# Mutating an antibody against a bacterial dynein gamma chain protein

The surface this antibody covered was mostly helical and rich in acidic side chains, with a few lysines, arginines and small uncharged residues among them. It belonged to a bacterial protein annotated as a dynein gamma chain, and the sequence used may be just one domain. Every structure and binding outcome described here was computed, not measured.

Target sequence: MCTNGINTGQFEQMIDQIDDHIKLERRWAHTLAHNASDAGFETVGEKLHQVQALLDEVRATLDDAKDALEDDAQNASGVTVSLV

Starting antibody Fv: VH: DVQLQESGPSLVKPSQTLSLTCSVTGDSISVRSWSWIRKFPGNRLEYMGYVRTSGFTKYNPSLKSRISITRDTSKNQYYLDLNSVTTEDTATYYCANKRLTYWGQGTLVTVSA VL: DIVLTQSPATLSVTPGNSVSLSCRASQSVDGYLHWYQQKSHESPRLLIKYANLLHSGIPSRFRGRGRGTRFRLSINSVETEDFGMYFCQQTYQKPPTFGGGTKLEIK

Structure prediction before any mutation:
């Protein structure tokens, strides 16, 4: 099986698509947290900042998955990863 | 929408520490891995090292005893320190993400007495 | 370290003609070879990942091929904005290393 990186690149593109959506949700959570705090909704603002932090953890994990792609592809030695 | 900008001195004396800052906008530095690359006169490029989302660093062995890459997530900045520079460290320095899809504009640093 | 040798060092071409740039690795890098363009006074930009995968936003006149130790970047019908430096990079073995570059200039 050819391992010139085509499957690795396609996986990277799919992970990037997930990350793009999470970045949008993170931005919305951030904006809403500030709006809640400005309106005096302190507990809502706190929970939305917690959501924001969780979304940052998701994004860091997606980045770690991208970092692993080349090493995993080399270790799998000729295995093609099918993308949906 | 991710943008990177290098800043720091353009002239450094031999034996001093070269210190550069990369300011990042459009993304939080905590969610990506970040690197430093330099280009010498004569167009030779060198991958200097990176810092991961966890804070783990990895450095080019040619620089291991002299290089440090650090971050300040509250300022959304990461840094290069290169100790004990010589004139051979004269280069254009770029910050970039680890996978090199986003690059800063580059800053020329000259090491000269 | 894996040494990447790019040839020719300088390639002069009339716009509209096609060119091919060579990158040779000192040992196999499988398909983990990437191509960058750097125009005067600009940062490098990624053209091709993994030998032949065109990066988002790069014109289809750029084409990469190769595996193992020999790689080529082709540019069909060179345009005036294509002049500049071209670098290959391997990520198969740490540390990642770059080729010395090919300067593409107007004839």
């Amino acid at each position: 099986m050819c391992t010139n990186g085509i499957n690795t690149g396609q996986f990277e593109q799919m992970i990037d698509q997930i990350d793009d959506h999470i970045k949008l949700e993170r931005r919305w959570a951030h904006t809403l947290a500030h709006n809640a705090s400005d309106a005096g909704f302190e507990t809502v603002g706190e929970k939305l900042h917690q959501v924001q932090a969780l979304l940052d953890e998701v994004r860091a994990t997606l980045d770690d998955a991208k970092d692993a792609l080349e090493d995993d592809a080399q270790n799998a030695s000729g295995v093609t990863v099918s993308l949906v | 929408d991710v943008q990177l900008q290098e800043s720091g001195p353009s002239l450094v004396k031999p034996s001093q520490t070269l210190s550069l800052t990369c300011s990042v906008t459009g993304d939080s530095i905590s969610v990506r891995s970040w690197s430093w690359i330099r280009k010498f006169p004569g167009n030779r490029l060198e991958y200097m090292g990176y810092v991961r989302t966890s804070g783990f660093t990895k450095y080019n062995p040619s620089l291991k005893s002299r290089i440090s890459i650090t971050r300040d997530t509250s300022k959304n900045q990461y840094y290069l320190d290169l100790n004990s520079v010589t004139t051979e460290d004269t280069a254009t320095y770029y910050c970039a993400n680890k996978r090199l899809t986003y690059w800063g504009q580059g800053t020329l640093v000259t090491v000269s007495a | 370290d894996i040494v990447l040798t790019q040839s020719p060092a300088t390639l002069s071409v009339t716009p509209g003609n096609s060119v091919s740039l060579s990158c040779r690795a000192s040992q196999s890098v499988d398909g983990y070879l990437h191509w960058y363009q750097q125009k005067s006074h600009e940062s490098p930009r990624l053209l091709i990942k993994y030998a032949n995968l065109l990066h988002s936003g790069i014109p289809s006149r750029f084409r990469g091929r190769g595996r193992g130790t020999r790689f080529r970047l082709s540019i069909n019908s060179v345009e005036t904005e294509d002049f500049g430096m071209y670098f290959c990079q391997q990520t198969y073995q740490k540390p990642p290393t770059f080729g010395g570059g090919t300067k593409l200039e107007i004839k």

Numbering runs sequentially along each chain rather than following an antibody scheme. Antibody residues are labelled VH or VL, and residues without a chain label belong to the target.

At the outset, the VH loops lay over the stretch from Asp56 to Asp67, while VL reached Glu70, Gln74 and the region around Gly9. A script chose the mutations, and each mutant was built on the running best and compared with it.

## VH serine 30 to arginine and VL tyrosine 92 to valine

The first mutant changed VH serine 30 to arginine and VL tyrosine 92 to valine. VH Ser30, in CDR-H1, had only grazed Ala60. VL Tyr92, in CDR-L3, had rested against Gln74 and made a backbone hydrogen bond to it.

The pair was predicted to improve binding, and this mutant became the running best. VH Arg30 lay against Asp56 and formed a salt bridge with Glu57, while VL Val92 kept only a faint contact with Gln74. The pose shifted, and VL Lys49 paired with Glu12. Extra positive charge plausibly suited the acidic surface, but neither mutation was tested alone, so the credit could not be divided.

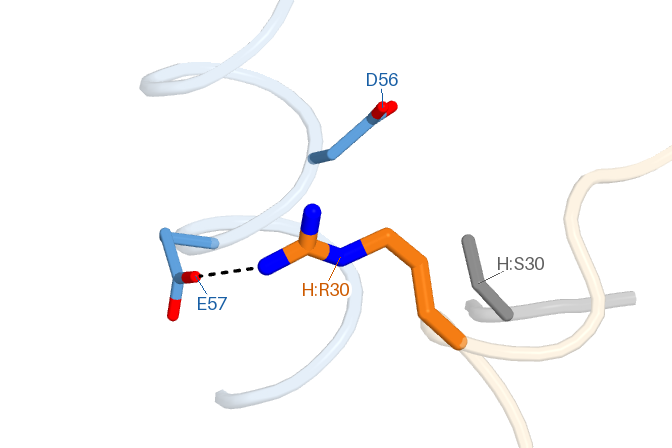
VH serine 30 to arginine near Asp56 and Glu57, with the old side chain in gray, the new one in orange and target residues in blue. In every panel, a dashed line is a polar contact in that particular model; the text follows the consensus of the predictions, so the two can differ.

## VL tyrosine 50 to phenylalanine

VL Tyr50, in CDR-L2, sat against Thr8, Gly9 and Glu70 and hydrogen bonded to Glu12 and Glu70. Mutating tyrosine 50 to phenylalanine removed only its hydroxyl.

This was predicted to diminish binding sharply, and the tyrosine stayed. The mutant could not be placed on the target with confidence, so there were no new contacts to inspect. The likely explanation was that the hydroxyl gave the glutamates a polar partner that a bare ring could not supply.

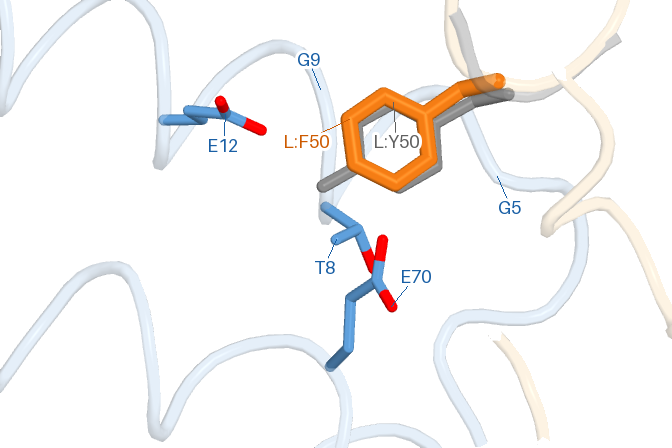
VL tyrosine 50 to phenylalanine, overlaid on the earlier pose, with Gly5, Thr8, Gly9, Glu12 and Glu70.

## VL glycine 31 to isoleucine

In CDR-L1, VL glycine 31 was changed to isoleucine. The glycine had made no consistent contact with the target.

The mutation was predicted to boost binding and was carried forward. The isoleucine had no consistent contact either, although VL Thr91 gained a backbone hydrogen bond to Gln74. Replacing a flexible glycine with a branched residue may have steadied the loop, but the contacts alone did not establish a cause.

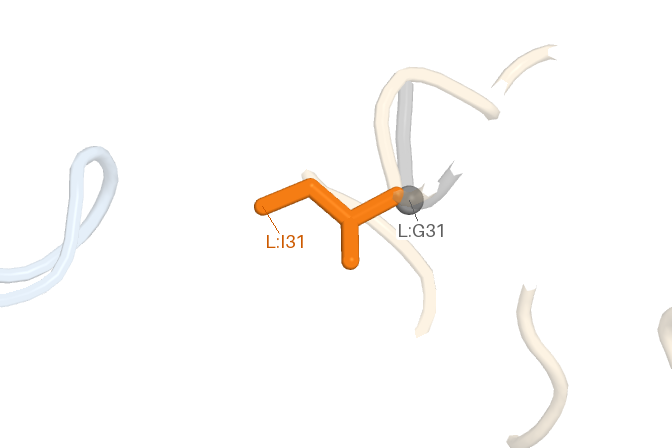
VL glycine 31 to isoleucine, with no target residue near enough to draw.

## VL serine 28 to glycine and VL threonine 91 to proline

This mutant combined VL serine 28 to glycine with VL threonine 91 to proline. VL Ser28 had no lasting contact with the target, whereas VL Thr91, in CDR-L3, hydrogen bonded to Glu70 and, through the backbone, to Gln74.

Together they were predicted to be severely damaging, and both were dropped. No reliable pose emerged. Proline lacks a hydroxyl and constrains the backbone, so it could have disrupted those bonds, but the glycine might also have loosened CDR-L1.

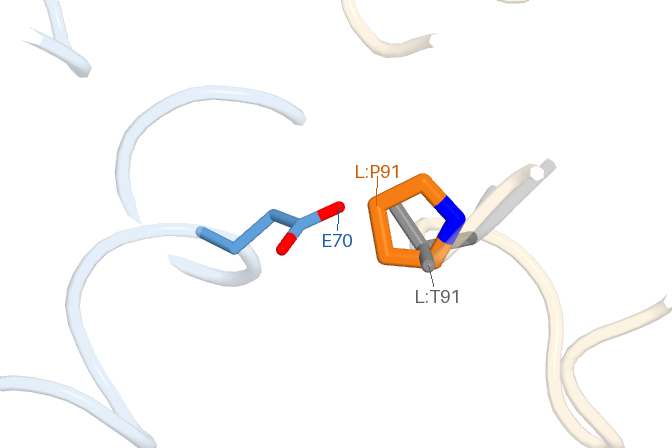
VL threonine 91 to proline, overlaid on the earlier pose, with Glu70.

## VL lysine 94 to arginine

VL Lys94, further along CDR-L3, formed a salt bridge with Asp71. The mutation of lysine 94 to arginine preserved its positive charge.

The swap was predicted to impair binding and was not kept. VL Arg94 lost the salt bridge and merely brushed Leu83. Its longer side chain and broad, flat tip may have fitted poorly where lysine had reached the aspartate.

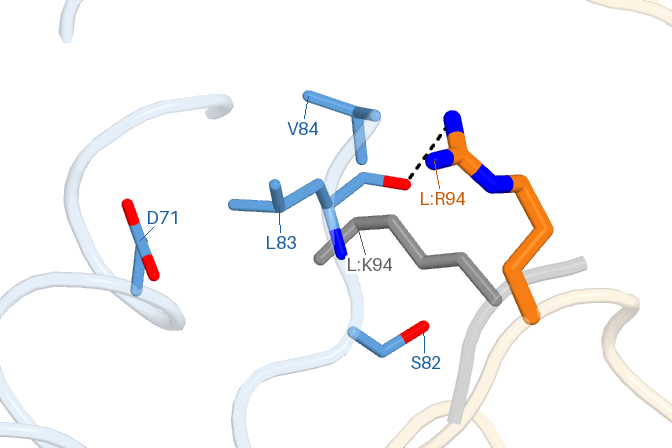
VL lysine 94 to arginine, with Asp71, Ser82, Leu83 and Val84.

## VL tyrosine 32 to phenylalanine

The ring of VL Tyr32, in CDR-L1, rested on Glu70 and Gln74. Changing tyrosine 32 to phenylalanine took away its hydroxyl.

This mutant was predicted to boost binding greatly and became the running best. VL Phe32 kept those contacts and added Ala73 and Val79. VH Arg99 gained salt bridges with Glu12 and Glu70, and VL Asp30 met Ser77, while VH Ser33 and VH Thr53 gave up some contacts around Asp63 and Asp67.

Unlike the hydroxyl at VL position 50, this one had made no hydrogen bond to the target. Removing it probably let the ring settle against the nonpolar alanine and valine.

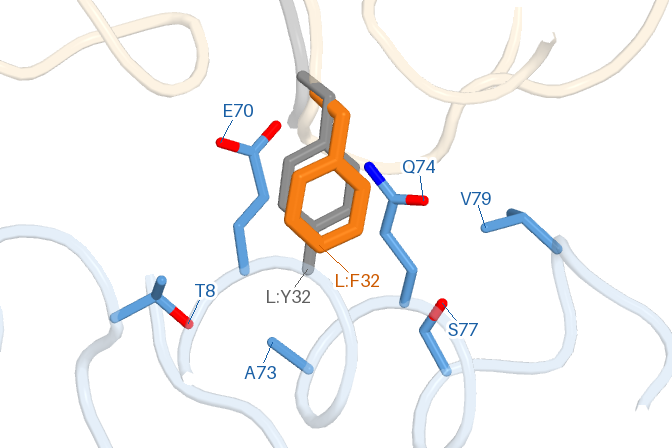
VL tyrosine 32 to phenylalanine, with Thr8, Glu70, Ala73, Gln74, Ser77 and Val79.

## VL phenylalanine 32 to tryptophan

Next came VL phenylalanine 32 to tryptophan, enlarging the ring that lay against Glu70, Ala73, Gln74 and Val79.

The larger ring was predicted to diminish binding, so phenylalanine remained. VL Trp32 reached Thr8 but lost Val79. VH Arg99 traded Glu12 and Glu70 for Asp63, and VL Asp30 left Ser77. A salt bridge from VL Lys94 to Asp71 did not make up the difference. The site seemed best suited to a compact, wholly nonpolar ring.

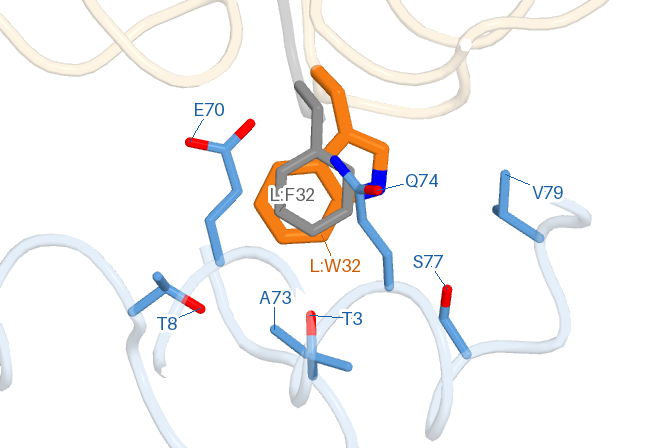
VL phenylalanine 32 to tryptophan, with Thr3, Thr8, Glu70, Ala73, Gln74, Ser77 and Val79.

## VH serine 28 to phenylalanine and VL threonine 91 to serine

VH serine 28 to phenylalanine was paired with VL threonine 91 to serine. VH Ser28 had lightly touched Asp56, and VL Thr91 had bonded to Glu70 and Gln74.

The combination was predicted to be tolerated, with no clear gain, and the running best stood. VH Phe28 leaned on Arg26, and VL Ser91 preserved both hydrogen bonds. VH Asp1 lost a salt bridge with Lys23, which may have offset any benefit from the new ring contact.

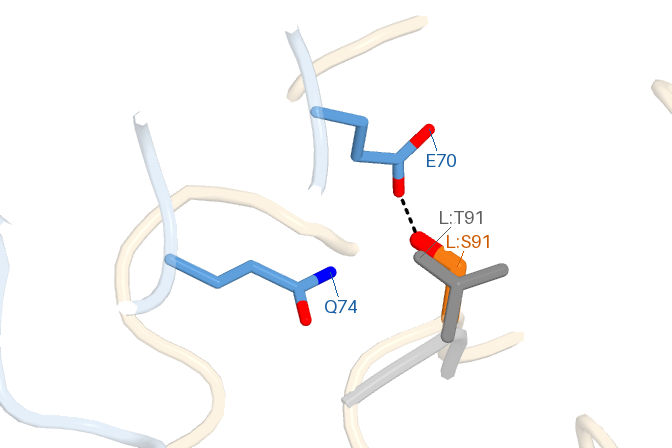
VL threonine 91 to serine, with Glu70 and Gln74.

## VL tyrosine 50 to isoleucine

VL tyrosine 50 to isoleucine replaced a residue that by then touched Thr8, Gly9, Glu12 and Glu70 and still hydrogen bonded to both glutamates.

Isoleucine was predicted to impair binding and was discarded. It only skimmed Thr8 and Gly9. VH Arg99 again exchanged Glu12 and Glu70 for Asp63, and VL Asn52 lost contact with Met1. Both replacements at this position lacked the hydroxyl, supporting its importance. The contacts did not explain why phenylalanine, tried on an earlier design, had caused the larger setback.

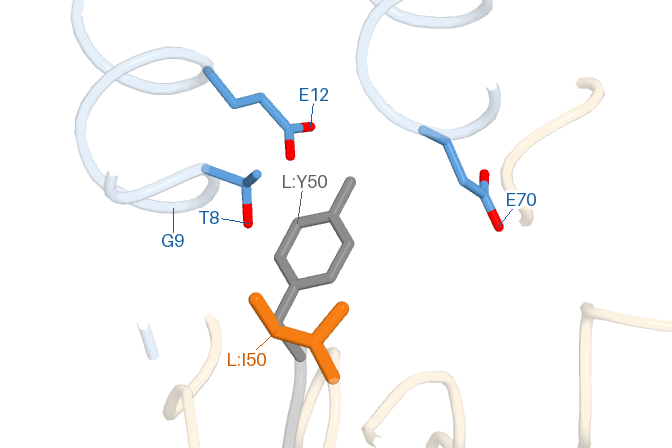
VL tyrosine 50 to isoleucine, with Thr8, Gly9, Glu12 and Glu70.

## VH isoleucine 29 to valine

VH Ile29, in CDR-H1, had no regular contact with the target. Mutating isoleucine 29 to valine shortened it by one carbon.

Predicted binding was essentially unchanged, and the mutation was not adopted. The valine also stayed clear of the target. Neighbouring VH Arg30 regained its salt bridge with Glu57, suggesting that this pairing could come and go with little consequence.

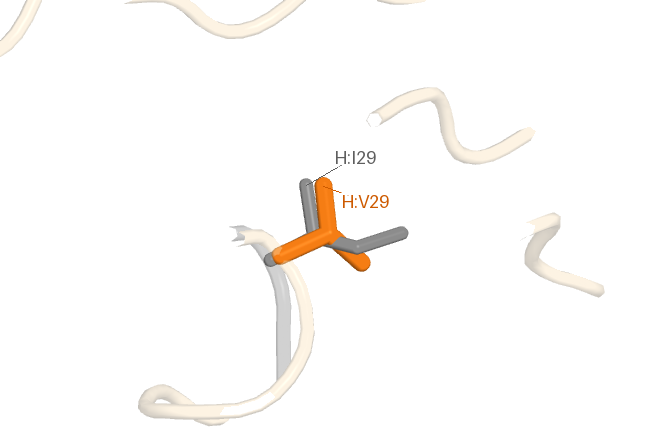
VH isoleucine 29 to valine, with no target residue close enough to show.

## VL threonine 91 to serine

VL threonine 91 to serine was now tested alone, at the position that hydrogen bonded to Glu70 and Gln74.

It was predicted to be tolerated without offering an advantage, so threonine stayed. Serine reproduced both bonds. The hydroxyl and backbone apparently did the work, and threonine's methyl group was dispensable.

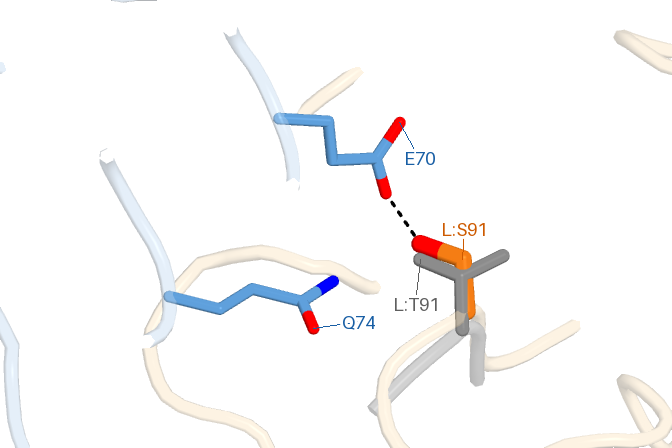
VL threonine 91 to serine as a single mutation, with Glu70 and Gln74.

## VH glycine 26 to aspartate

VH Gly26, at the start of CDR-H1, made a backbone hydrogen bond to Lys23. Changing glycine 26 to aspartate placed a negative charge nearby.

The mutation was predicted to leave binding about the same and was set aside. VH Asp26 kept the backbone bond and added a salt bridge with Lys23. That lysine already paired with VH Asp1 and VH Asp27, so another acidic partner may have had little to add.

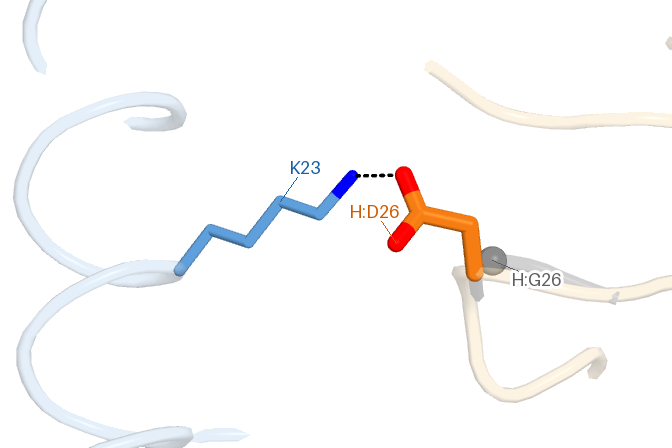
VH glycine 26 to aspartate, with Lys23.

## VH glycine 26 to tryptophan

VH glycine 26 to tryptophan put a bulky ring on the residue whose backbone bonded to Lys23.

This was predicted to be neutral, and the running best was unchanged. VH Trp26 made only glancing contact with Lys23, losing the backbone bond, and VH Asp27 lost its salt bridge to the same lysine. These interactions seemed to contribute little.

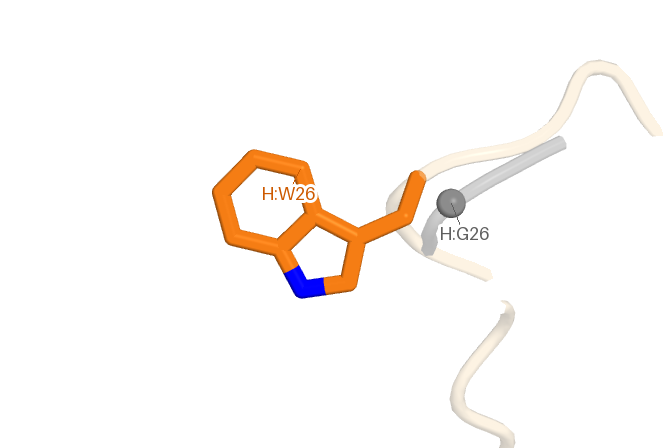
VH glycine 26 to tryptophan, with no target residue within drawing range.

## VH arginine 99 to tyrosine

VH Arg99, in CDR-H3, formed salt bridges with Glu12, Asp67 and Glu70 and lay against Lys66. The mutation of arginine 99 to tyrosine exchanged its charge for an aromatic ring.

It was predicted to be highly damaging, and arginine was retained. VH Tyr99 still touched Lys66 and hydrogen bonded to the backbone of Asp63 and Asp67, but the salt bridges were gone. Contacts along CDR-H1 also rearranged. A neutral side chain probably could not compensate for the clustered negative charges.

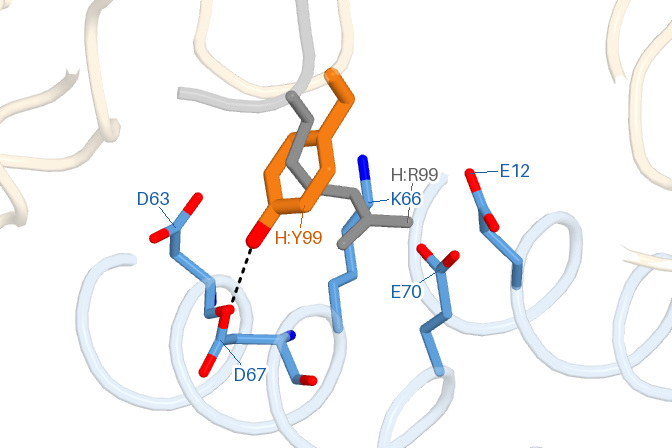
VH arginine 99 to tyrosine, with Glu12, Asp63, Lys66, Asp67 and Glu70.

## VH glycine 26 to tyrosine

VH glycine 26 to tyrosine returned to the backbone contact with Lys23.

Tyrosine was predicted to be tolerated but no better, and glycine stayed. The backbone bond survived, while VH Asp27 lost its salt bridge with Lys23. With acidic and aromatic replacements faring alike, this position looked like a permissive edge of the interface.

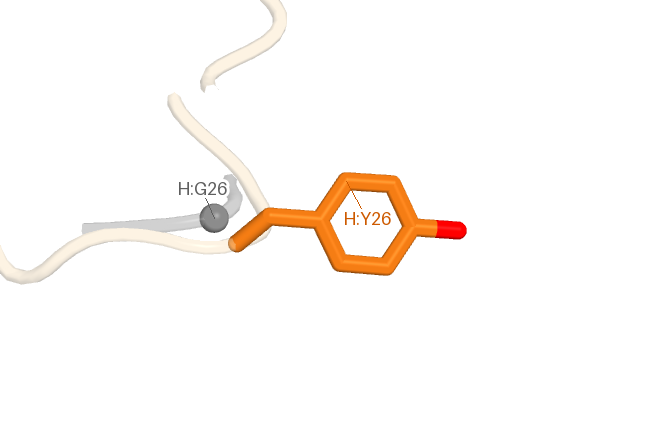
VH glycine 26 to tyrosine, with no target residue near enough to appear.

## VL leucine 53 to isoleucine

VL Leu53, in CDR-L2, touched Gly9 and Gln13. Changing leucine 53 to isoleucine moved the branch in its side chain.

The change was predicted to make little difference to binding and was not carried forward. VL Ile53 kept Gly9 but lost Gln13, which gained a backbone hydrogen bond from VL Leu54. VL Asn52 slipped away from Met1. These small exchanges may have cancelled out.

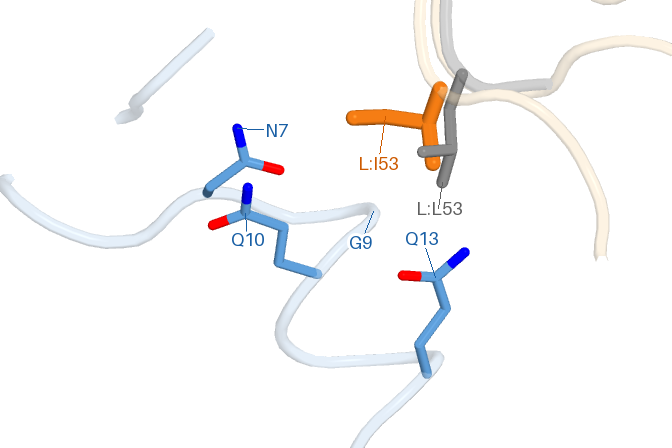
VL leucine 53 to isoleucine, with Asn7, Gly9, Gln10 and Gln13.

## VH arginine 32 to lysine

VH Arg32, in CDR-H1, rested on Asp63, close to the like charges of Arg59 and Lys66. The mutation was arginine 32 to lysine.

It was predicted to have no appreciable effect on binding, and arginine remained. VH Lys32 still touched Asp63 and was no longer close to Lys66, but it stayed near Arg59. Keeping the positive charge probably preserved much the same balance of attraction and repulsion.

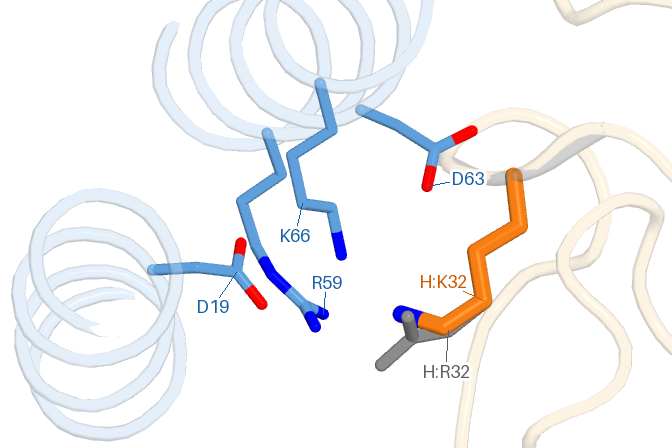
VH arginine 32 to lysine, with Asp19, Arg59, Asp63 and Lys66.

## The design that emerged

The best design overall carried VH serine 30 to arginine, VL glycine 31 to isoleucine, VL tyrosine 32 to phenylalanine and VL tyrosine 92 to valine. It was predicted to bind far better than the starting antibody, with a confidently modelled interface. In that model, VL Ile31 touched Met1 and VL Val92 touched Val79, while VH Arg30 had no steady contact.

Final antibody Fv: VH: DVQLQESGPSLVKPSQTLSLTCSVTGDSIRVRSWSWIRKFPGNRLEYMGYVRTSGFTKYNPSLKSRISITRDTSKNQYYLDLNSVTTEDTATYYCANKRLTYWGQGTLVTVSA VL: DIVLTQSPATLSVTPGNSVSLSCRASQSVDIFLHWYQQKSHESPRLLIKYANLLHSGIPSRFRGRGRGTRFRLSINSVETEDFGMYFCQQTVQKPPTFGGGTKLEIK

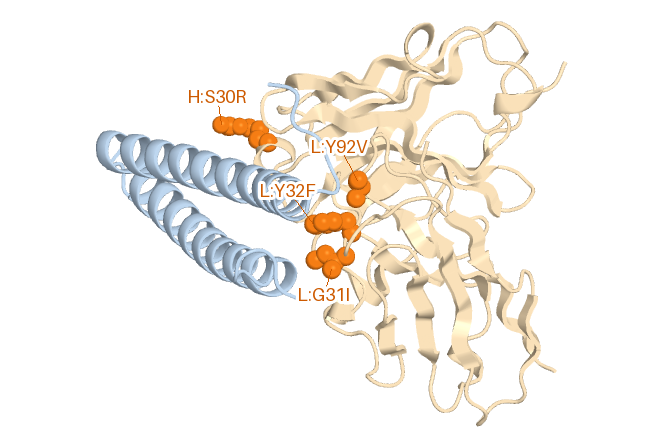
The whole final complex, with the target in pale blue, the antibody in pale orange and side chains that differ from the start as orange spheres.

## What this target wants from a binder

The predictions favored positive charge and hydrogen bond donors facing Glu12, Asp67 and Glu70. Arginine at VH 99 bridged this cluster, while tyrosine at VL 50 bonded to both glutamates. At VL 91, either threonine or serine supplied a hydroxyl for Glu70. VH Arg52 and VH Lys98 also paired with Asp67, though neither was mutated.

Beside this cluster, the models preferred a compact nonpolar ring at VL 32, where phenylalanine fitted against Ala73 and Val79 and outperformed tyrosine and tryptophan. They also favored isoleucine over glycine at VL 31 and lysine over arginine at VL 94. VH 26 accepted varied side chains, and VH 29, VH 32 and VL 53 accepted conservative swaps, all without predicted gain.

The predictions argued against removing the charge at VH 99, losing the hydroxyl at VL 50, enlarging the ring at VL 32, or combining proline at VL 91 with glycine at VL 28. Overall, they favored keeping polar groups that had partners on the target and offering a plain hydrocarbon surface to its small nonpolar patch.